Student: The target is the ATP-dependent Clp protease adapter protein ClpS from Turicimonas muris, possibly a single domain of it: MSCSQTGSSTRVKPKVKPYKRPNRWSVILHNDDVTTMEFVVMLLKEVFGKSTEDAMTIMLKVHEEGRGVAGIYSKDLAETKMMKSREMARAEGYPLKITIEENE

The starting binder is an antibody Fv: VH: QVQLVQSGAEVKKPGASVKVSCKASGYNFTDSFIVWVRQAPGQGLEWMGDLNLAIGRAFYSENFKGRVTMTRDTSTSTVYMELSSLRSEDTAVYYCARRLSRWHVPAHWGQGTLVTVSS VL: DIQMTQSPSSLSASVGDRVTITCQASQDTSGFVSWYQQKPGKAPKLLIYYASLLDDGVPSRFSGSGSGQDYTLTISSLQPEDFATYYCLQKGIRTSTFGQGTKLEIK

Folding the sequences together gives this model.
Amino acid sequence: MSCSQTGSSTRVKPKVKPYKRPNRWSVILHNDDVTTMEFVVMLLKEVFGKSTEDAMTIMLKVHEEGRGVAGIYSKDLAETKMMKSREMARAEGYPLKITIEENE
Amino acid sequence: QVQLVQSGAEVKKPGASVKVSCKASGYNFTDSFIVWVRQAPGQGLEWMGDLNLAIGRAFYSENFKGRVTMTRDTSTSTVYMELSSLRSEDTAVYYCARRLSRWHVPAHWGQGTLVTVSS
Amino acid sequence: DIQMTQSPSSLSASVGDRVTITCQASQDTSGFVSWYQQKPGKAPKLLIYYASLLDDGVPSRFSGSGSGQDYTLTISSLQPEDFATYYCLQKGIRTSTFGQGTKLEIK
Repeated sequence: MSCSQTGSSTRVKPKVKPYKRPNRWSVILHNDDVTTMEFVVMLLKEVFGKSTEDAMTIMLKVHEEGRGVAGIYSKDLAETKMMKSREMARAEGYPLKITIEENE
Repeated sequence: QVQLVQSGAEVKKPGASVKVSCKASGYNFTDSFIVWVRQAPGQGLEWMGDLNLAIGRAFYSENFKGRVTMTRDTSTSTVYMELSSLRSEDTAVYYCARRLSRWHVPAHWGQGTLVTVSS
Repeated sequence: DIQMTQSPSSLSASVGDRVTITCQASQDTSGFVSWYQQKPGKAPKLLIYYASLLDDGVPSRFSGSGSGQDYTLTISSLQPEDFATYYCLQKGIRTSTFGQGTKLEIK
């Protein structure tokens, strides 16, 4: 006598272990010709908690290299910070591109 | 060579408006910001506002309570500052200035335009 | 809006003196402070931007320093052509604010 088993879902997330996983997502700021340096520094300090010195370093990297890492977080937090940053940029009329990417 | 040439001196009565022009040459007009600064006789410099020429966005000092408007005409490479509801304390030299890049500091200045408001 | 308190309002000094002028902001400016020199009847001239960067053609006796709320312009050995009025300018996200100026006079 065979019993058929009906799966309620074809995708079941693994159970969360009590041990927290490391942060694996970078939030990336991309260079453009319009967004001012003082806006980027303010953004890095207020959204990403950077010191003035670190914010200036990241801002200069974005300017010189075309992109810079604003911070590294869990996926959900990285998405939240990306969306907040974009909202703040668009509120000022800036085209600043912010993306996230998974590390390694 | 970058040049900013402003319109000539003006005499106005209280309650009138003035429109000062700033004609730019020697650089790509749309790659910059134009800043307006005034200086009353014997007084310091006062920031009035700026206009980002790439996106047409202006920011104004609250000290003018919406009396100031900054516009551009790309076909003539000219920026305008209009100040309305003039008062005697608006008597000043009005400067336009251009920042050299996205760095947001004025470095090239017009010659100034004296506006005198008297009854 | 950020207030910029510039001091002193006037200063008498001799050629060769070291001169220091300060600006204090009401809030952290993240180093977005510049310094201008103005002579009578002339438009201002940029000296220093982003707190410490010397504009092209400005003599090396001029220097800027500071961070946060406190910024300083220094002239290491005063020359006759340095007698002028000096202004700091703070640039914020939307607005800018000049200090009230420091008139530097020959003693």

Where do they meet?

Tutor: On a patch of ClpS combining an acidic loop around Asp33, hydrophobic helix residues such as Met37, Val41 and Met42, and the charged Glu38, Lys45 and Glu92. HC and LC mark the binder's heavy and light chains, each numbered sequentially; all other residues are the target's. Every structure and binding effect here is a prediction, however believable, and none is measured.

Student: What does HC p.Ile55Leu do in CDR-H2?

Tutor: The modelled interface holds steady. Isoleucine rests against Val34 and Gly93, whereas leucine only grazes Gly93 and Tyr94, suggesting that this packing matters little. The starting design remains the incumbent, our best so far.

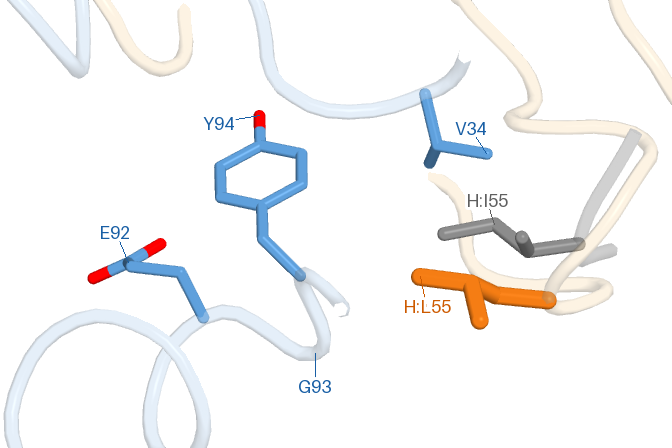
HC p.Ile55Leu near target Val34, Glu92, Gly93 and Tyr94, with the old side chain gray, the new one orange and target residues blue. The close-ups each come from a single predicted structure, whose polar contacts are dashed; the discussion ignores those that don't recur across predictions.

Student: And HC p.Arg57Val + LC p.Asp28Gln + LC p.Phe32Arg + LC p.Tyr50Ile?

Tutor: The modelled interface deteriorates sharply, with no reliable placement of the binder. In the incumbent, HC Arg57 hydrogen-bonds to the Glu92 backbone, LC Asp28 pairs with Lys45, and both LC aromatics lean on Met37. No single mutation can be blamed.

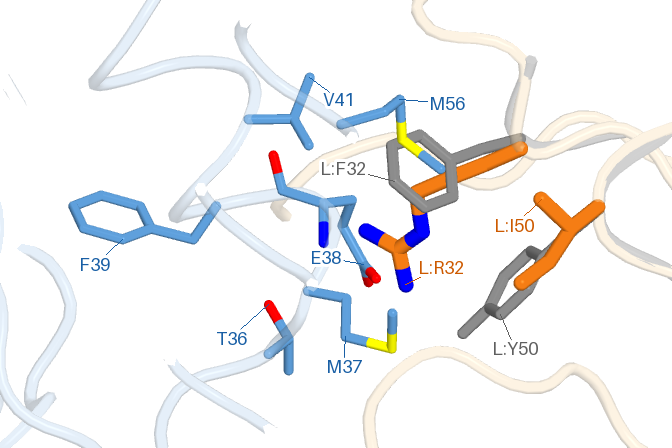
LC p.Phe32Arg + LC p.Tyr50Ile, overlaid on the earlier pose, near target Met37, Glu38 and Val41.

Student: What about HC p.Ile55Ala + HC p.Arg57Ser + HC p.Arg102Glu + LC p.Phe32Gly?

Tutor: The modelled interface deteriorates severely, and the pose is uncertain. HC Arg102 in CDR-H3 had hydrogen-bonded to Asn31 and the Asp32 backbone, so glutamate might be repelled by that acidic loop. The other mutations all trim contacting side chains, though, and could matter as much.

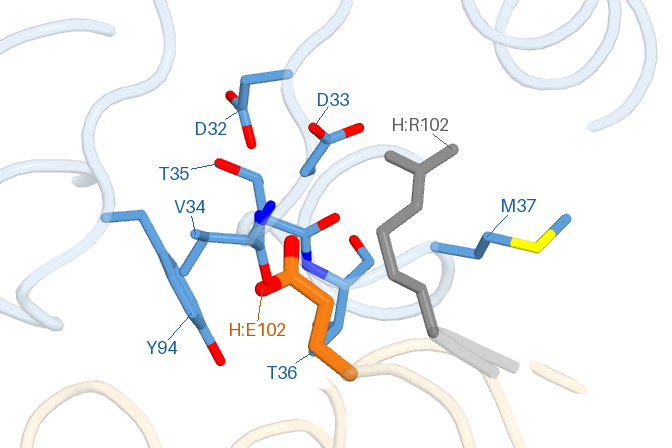
HC p.Arg102Glu, overlaid on the earlier pose, near target Asp32, Asp33 and Val34.

Student: LC p.Ile93Asn, in CDR-L3?

Tutor: The modelled interface deteriorates. Isoleucine lies against Glu38, Phe39 and Met42, while the variant has no dependable pose. A polar amide probably suits that largely greasy surface poorly.

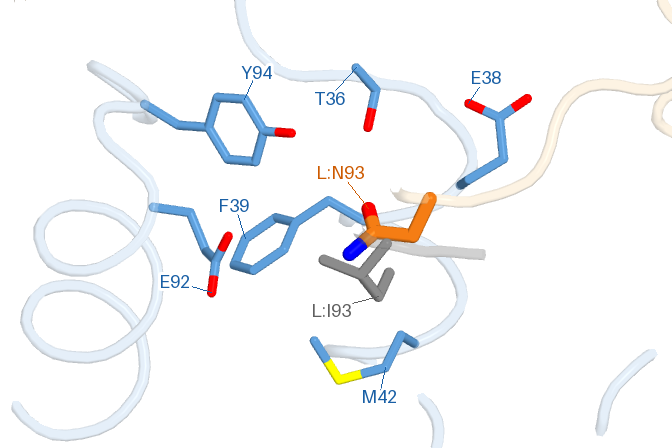
LC p.Ile93Asn near target Glu38, Phe39 and Met42.

Student: How does LC p.Lys91Thr fare in the same loop?

Tutor: It improves the modelled interface and becomes the incumbent. Lysine's salt bridge to Glu38 gives way to a hydrogen bond from threonine. Meanwhile HC Arg99 reaches the Val34 backbone, and HC Arg102 gains packing and a backbone-to-backbone hydrogen bond with Met37. The shorter side chain may let CDR-H3 settle better, outweighing the lost charge pair.

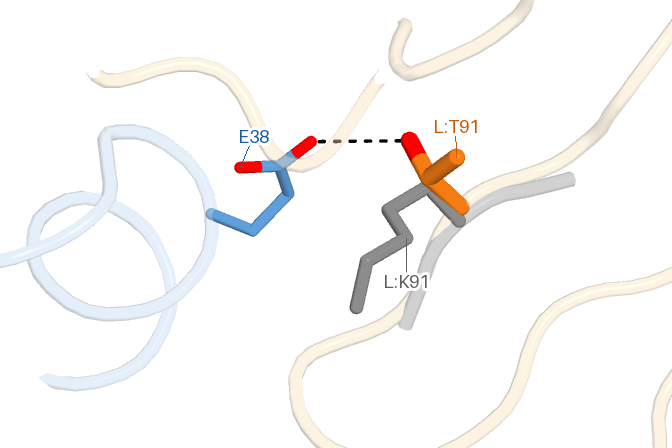
LC p.Lys91Thr beside target Glu38.

Student: And LC p.Phe32Tyr, in CDR-L1?

Tutor: The modelled interface deteriorates greatly. Phenylalanine sits against Met37, Glu38 and Val41, and with tyrosine no trustworthy pose emerges. Perhaps the added hydroxyl finds neither room nor a partner there.

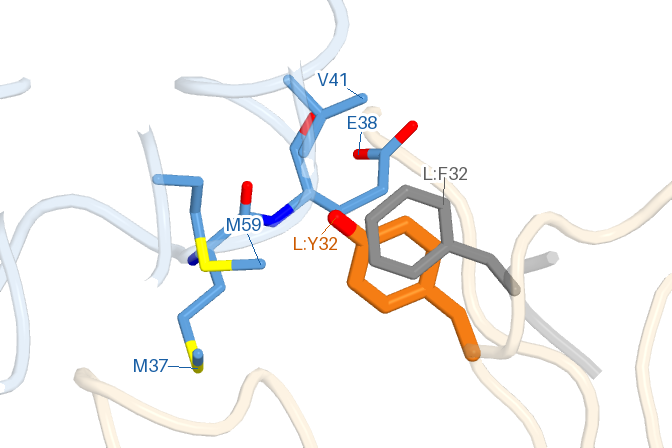
LC p.Phe32Tyr near target Met37, Glu38, Val41 and Met59.

Student: What happens with LC p.Ile93Leu?

Tutor: This trial sees the modelled interface deteriorate. Leucine keeps Phe39 and Met42 but loses Glu38. Taken with the asparagine result, that suggests the position needs isoleucine's shape as well as its hydrophobicity.

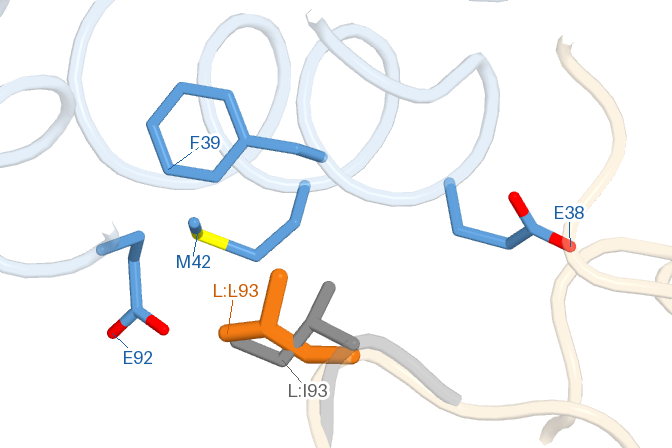
LC p.Ile93Leu near target Glu38, Phe39, Met42 and Glu92.

Student: HC p.Arg57His + HC p.Arg102Trp + LC p.Gly92Phe + LC p.Ile93Val?

Tutor: The modelled interface deteriorates badly, leaving the binder's position unresolved. The arginines had hydrogen-bonded around Glu92 and Asp32, while LC Gly92 brushed Glu38 and LC Ile93 covered it. Large rings could crowd these spots, but the effects cannot be separated.

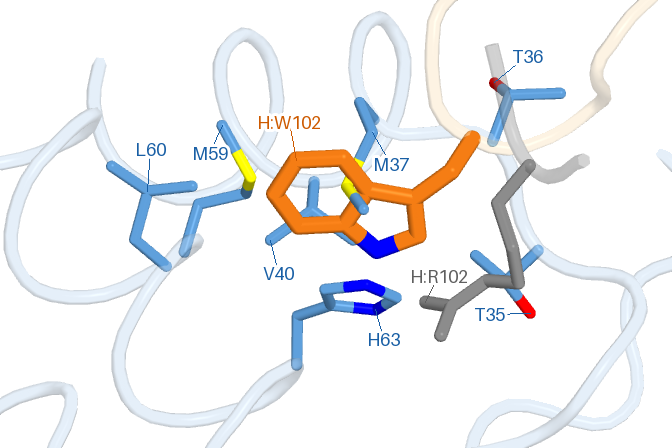
HC p.Arg102Trp, overlaid on the earlier pose, near target Thr35, Met37 and His63.

Student: How about HC p.Ile55Met + HC p.Arg99Phe + LC p.Phe32Asp + LC p.Arg94Glu?

Tutor: There is a large deterioration in the modelled interface, with no credible pose. The mutations put an acid near Glu38, turn the LC Arg94 salt bridge with Glu92 into a meeting of like charges, and remove the HC Arg99 side chain that bonded to Val34. Repulsion is a plausible but untested cause.

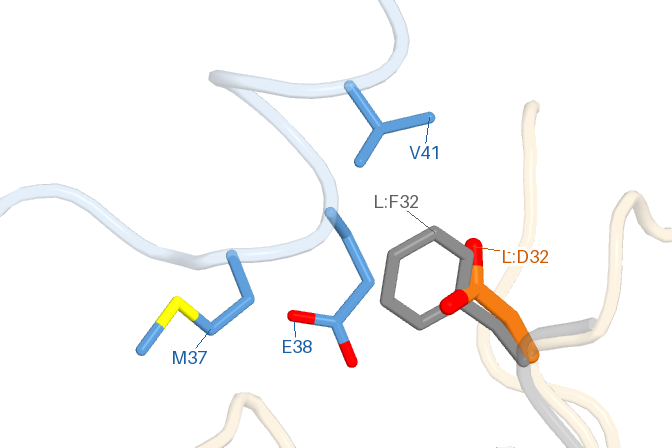
LC p.Phe32Asp, overlaid on the earlier pose, near target Met37, Glu38 and Val41.

Student: What does HC p.Ser101Lys do in CDR-H3?

Tutor: The modelled interface improves, giving a new incumbent. Serine had no consistent partner, whereas lysine lies along Asp33 and forms a salt bridge with it. HC His104 also gains hydrogen bonds to Thr36 and Tyr94, although HC Arg99 lets go of Val34. A long, positive side chain seems well matched to the acidic loop.

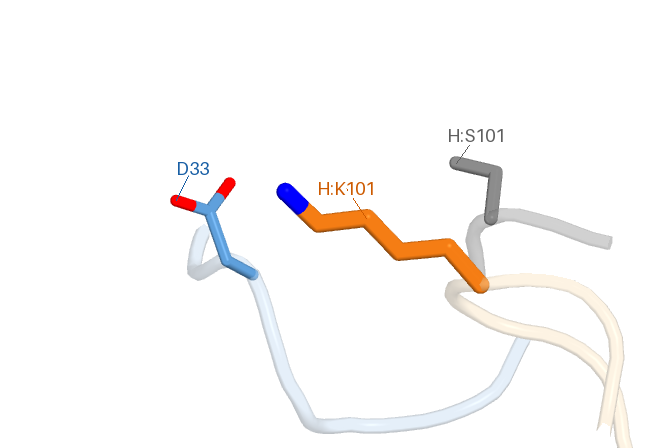
HC p.Ser101Lys beside target Asp33.

Student: And LC p.Phe32Pro?

Tutor: The modelled interface deteriorates steeply, and the binder cannot be placed with confidence. Proline lacks the broad ring that covers Met37, Glu38 and Val41, and it may also distort the loop.

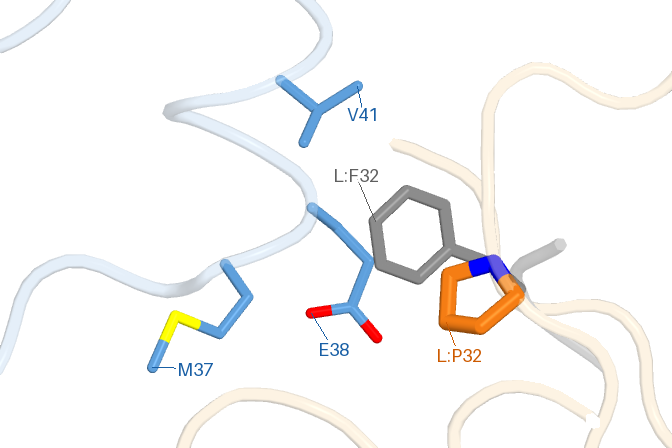
LC p.Phe32Pro, overlaid on the earlier pose, near target Met37, Glu38 and Val41.

Student: HC p.Val105Tyr, in CDR-H3?

Tutor: Here the modelled interface deteriorates. Valine only skims Glu38, and tyrosine finds no lasting contact. Among other shifts, HC Arg99 gains a salt bridge to Glu38, but HC Arg102 loses its backbone bond with Met37 and HC His104 its bond to Thr36. The bulky ring may act indirectly by reshaping the loop.

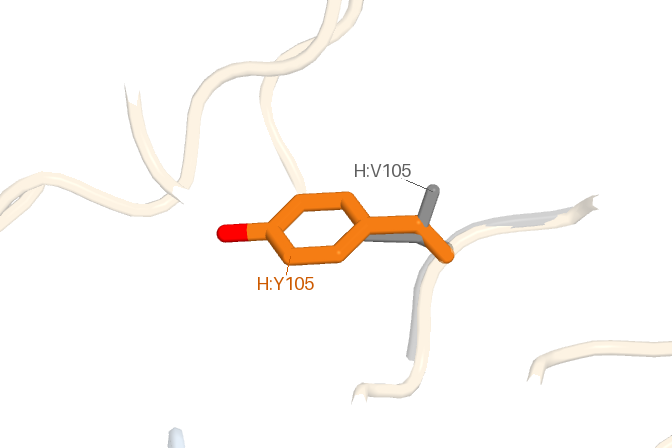
HC p.Val105Tyr, with the old binder overlaid on the new pose and no target residue close enough to draw.

Student: What about LC p.Phe32Tyr now that HC Lys101 is present?

Tutor: Once more the modelled interface deteriorates heavily, with no reliable pose. The added salt bridge does not make up for altering the ring against Met37, Glu38 and Val41.

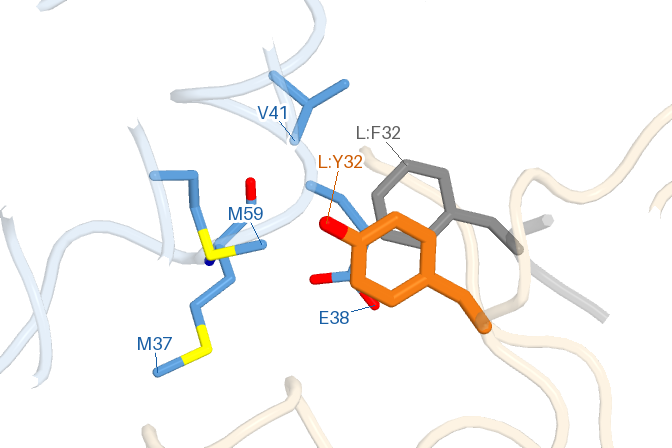
LC p.Phe32Tyr near target Met37, Glu38, Val41 and Met59.

Student: And HC p.Asp31Asn + HC p.Asn52Leu + HC p.Arg102Asn + HC p.Trp103Ser?

Tutor: Together they improve the modelled interface, and this variant takes over as incumbent. HC Asn31 rests on Asp33, where the old aspartate only grazed Val34; removing a negative charge beside that loop may help. HC Leu52 trades a hydrogen bond to the Glu92 backbone for packing against Tyr94.

HC Asn102 gives up arginine's bonds to Asn31 and His63, but keeps those to the Asp32 and Met37 backbones and adds one to the Thr35 backbone. HC Ser103 loses tryptophan's contact with Met37, which LC Tyr50 now touches, while LC Phe32 extends to Met56. No one mutation can take the credit.

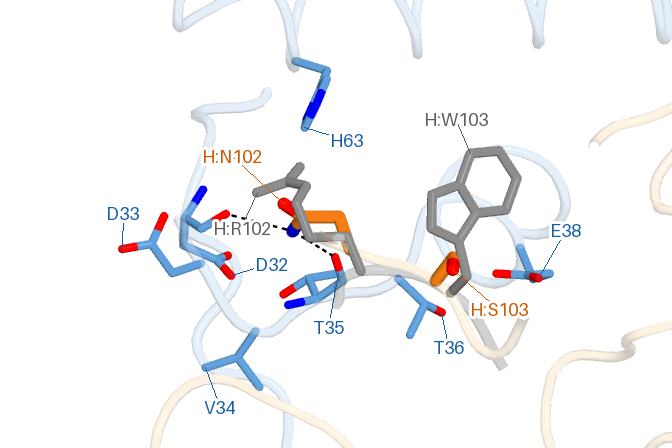
HC p.Arg102Asn + HC p.Trp103Ser near target Asp32, Thr35, Thr36, Glu38 and His63.

Student: What comes of HC p.His104Lys?

Tutor: The modelled interface is essentially unchanged, so the incumbent stays. Both residues lie against Thr36 and Glu38 and hydrogen-bond to Glu38 through their own backbone, which may explain the tolerance. HC Arg99 regains its bond to Val34 without a clear benefit.

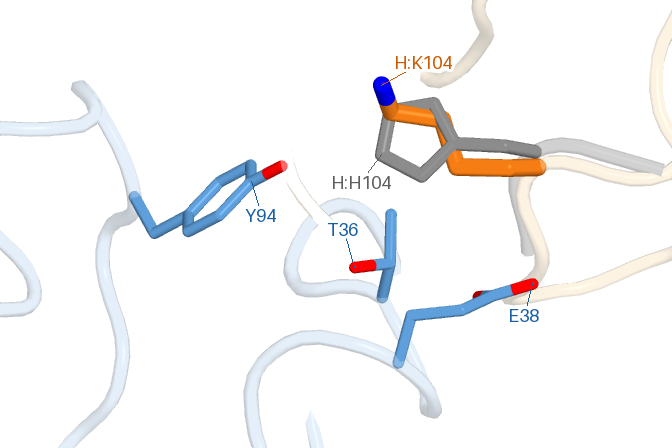
HC p.His104Lys near target Thr36, Glu38 and Tyr94.

Student: Which design is best overall?

Tutor: The one carrying LC p.Lys91Thr + HC p.Ser101Lys + HC p.Asp31Asn + HC p.Asn52Leu + HC p.Arg102Asn + HC p.Trp103Ser. Its modelled interface improves greatly on the start, though confidence in it is only moderate. Its sequence is: VH: QVQLVQSGAEVKKPGASVKVSCKASGYNFTNSFIVWVRQAPGQGLEWMGDLLLAIGRAFYSENFKGRVTMTRDTSTSTVYMELSSLRSEDTAVYYCARRLKNSHVPAHWGQGTLVTVSS VL: DIQMTQSPSSLSASVGDRVTITCQASQDTSGFVSWYQQKPGKAPKLLIYYASLLDDGVPSRFSGSGSGQDYTLTISSLQPEDFATYYCLQTGIRTSTFGQGTKLEIK

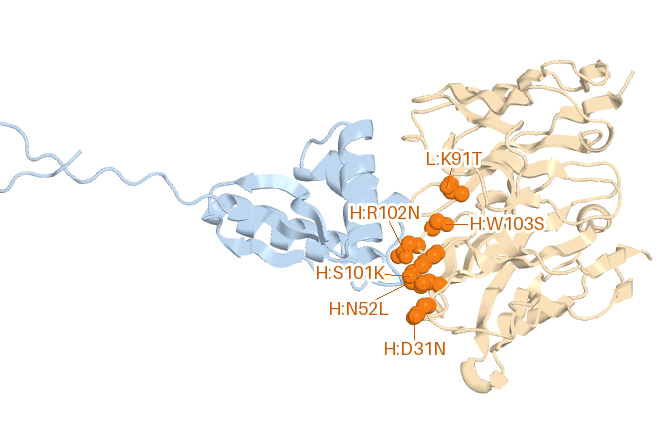
The final complex, with the target pale blue, the binder pale orange and side chains that differ from the start as orange spheres.

Student: So what does this target want from a binder?

Tutor: On the helical face, the predictions favor closely fitted hydrophobic side chains: phenylalanine at LC 32 against Met37 and Val41, and isoleucine at LC 93 against Glu38 and Met42. At LC 91, beside Glu38, they prefer threonine's short hydrogen-bonding side chain to lysine. At the acidic loop they favor lysine at HC 101 for Asp33 and, as a group, asparagines at HC 31 and 102, leucine at HC 52 and serine at HC 103.

The LC Asp28 salt bridge to Lys45 and the HC Arg57 and LC Arg94 contacts with Glu92 persist, though none is tested alone. HC 55 tolerates leucine, and HC 104 lysine. The predictions argue against replacing LC Phe32 or LC Ile93 even with close relatives, against a bulky ring at HC 105 and, more tentatively, against new acids facing the target's own.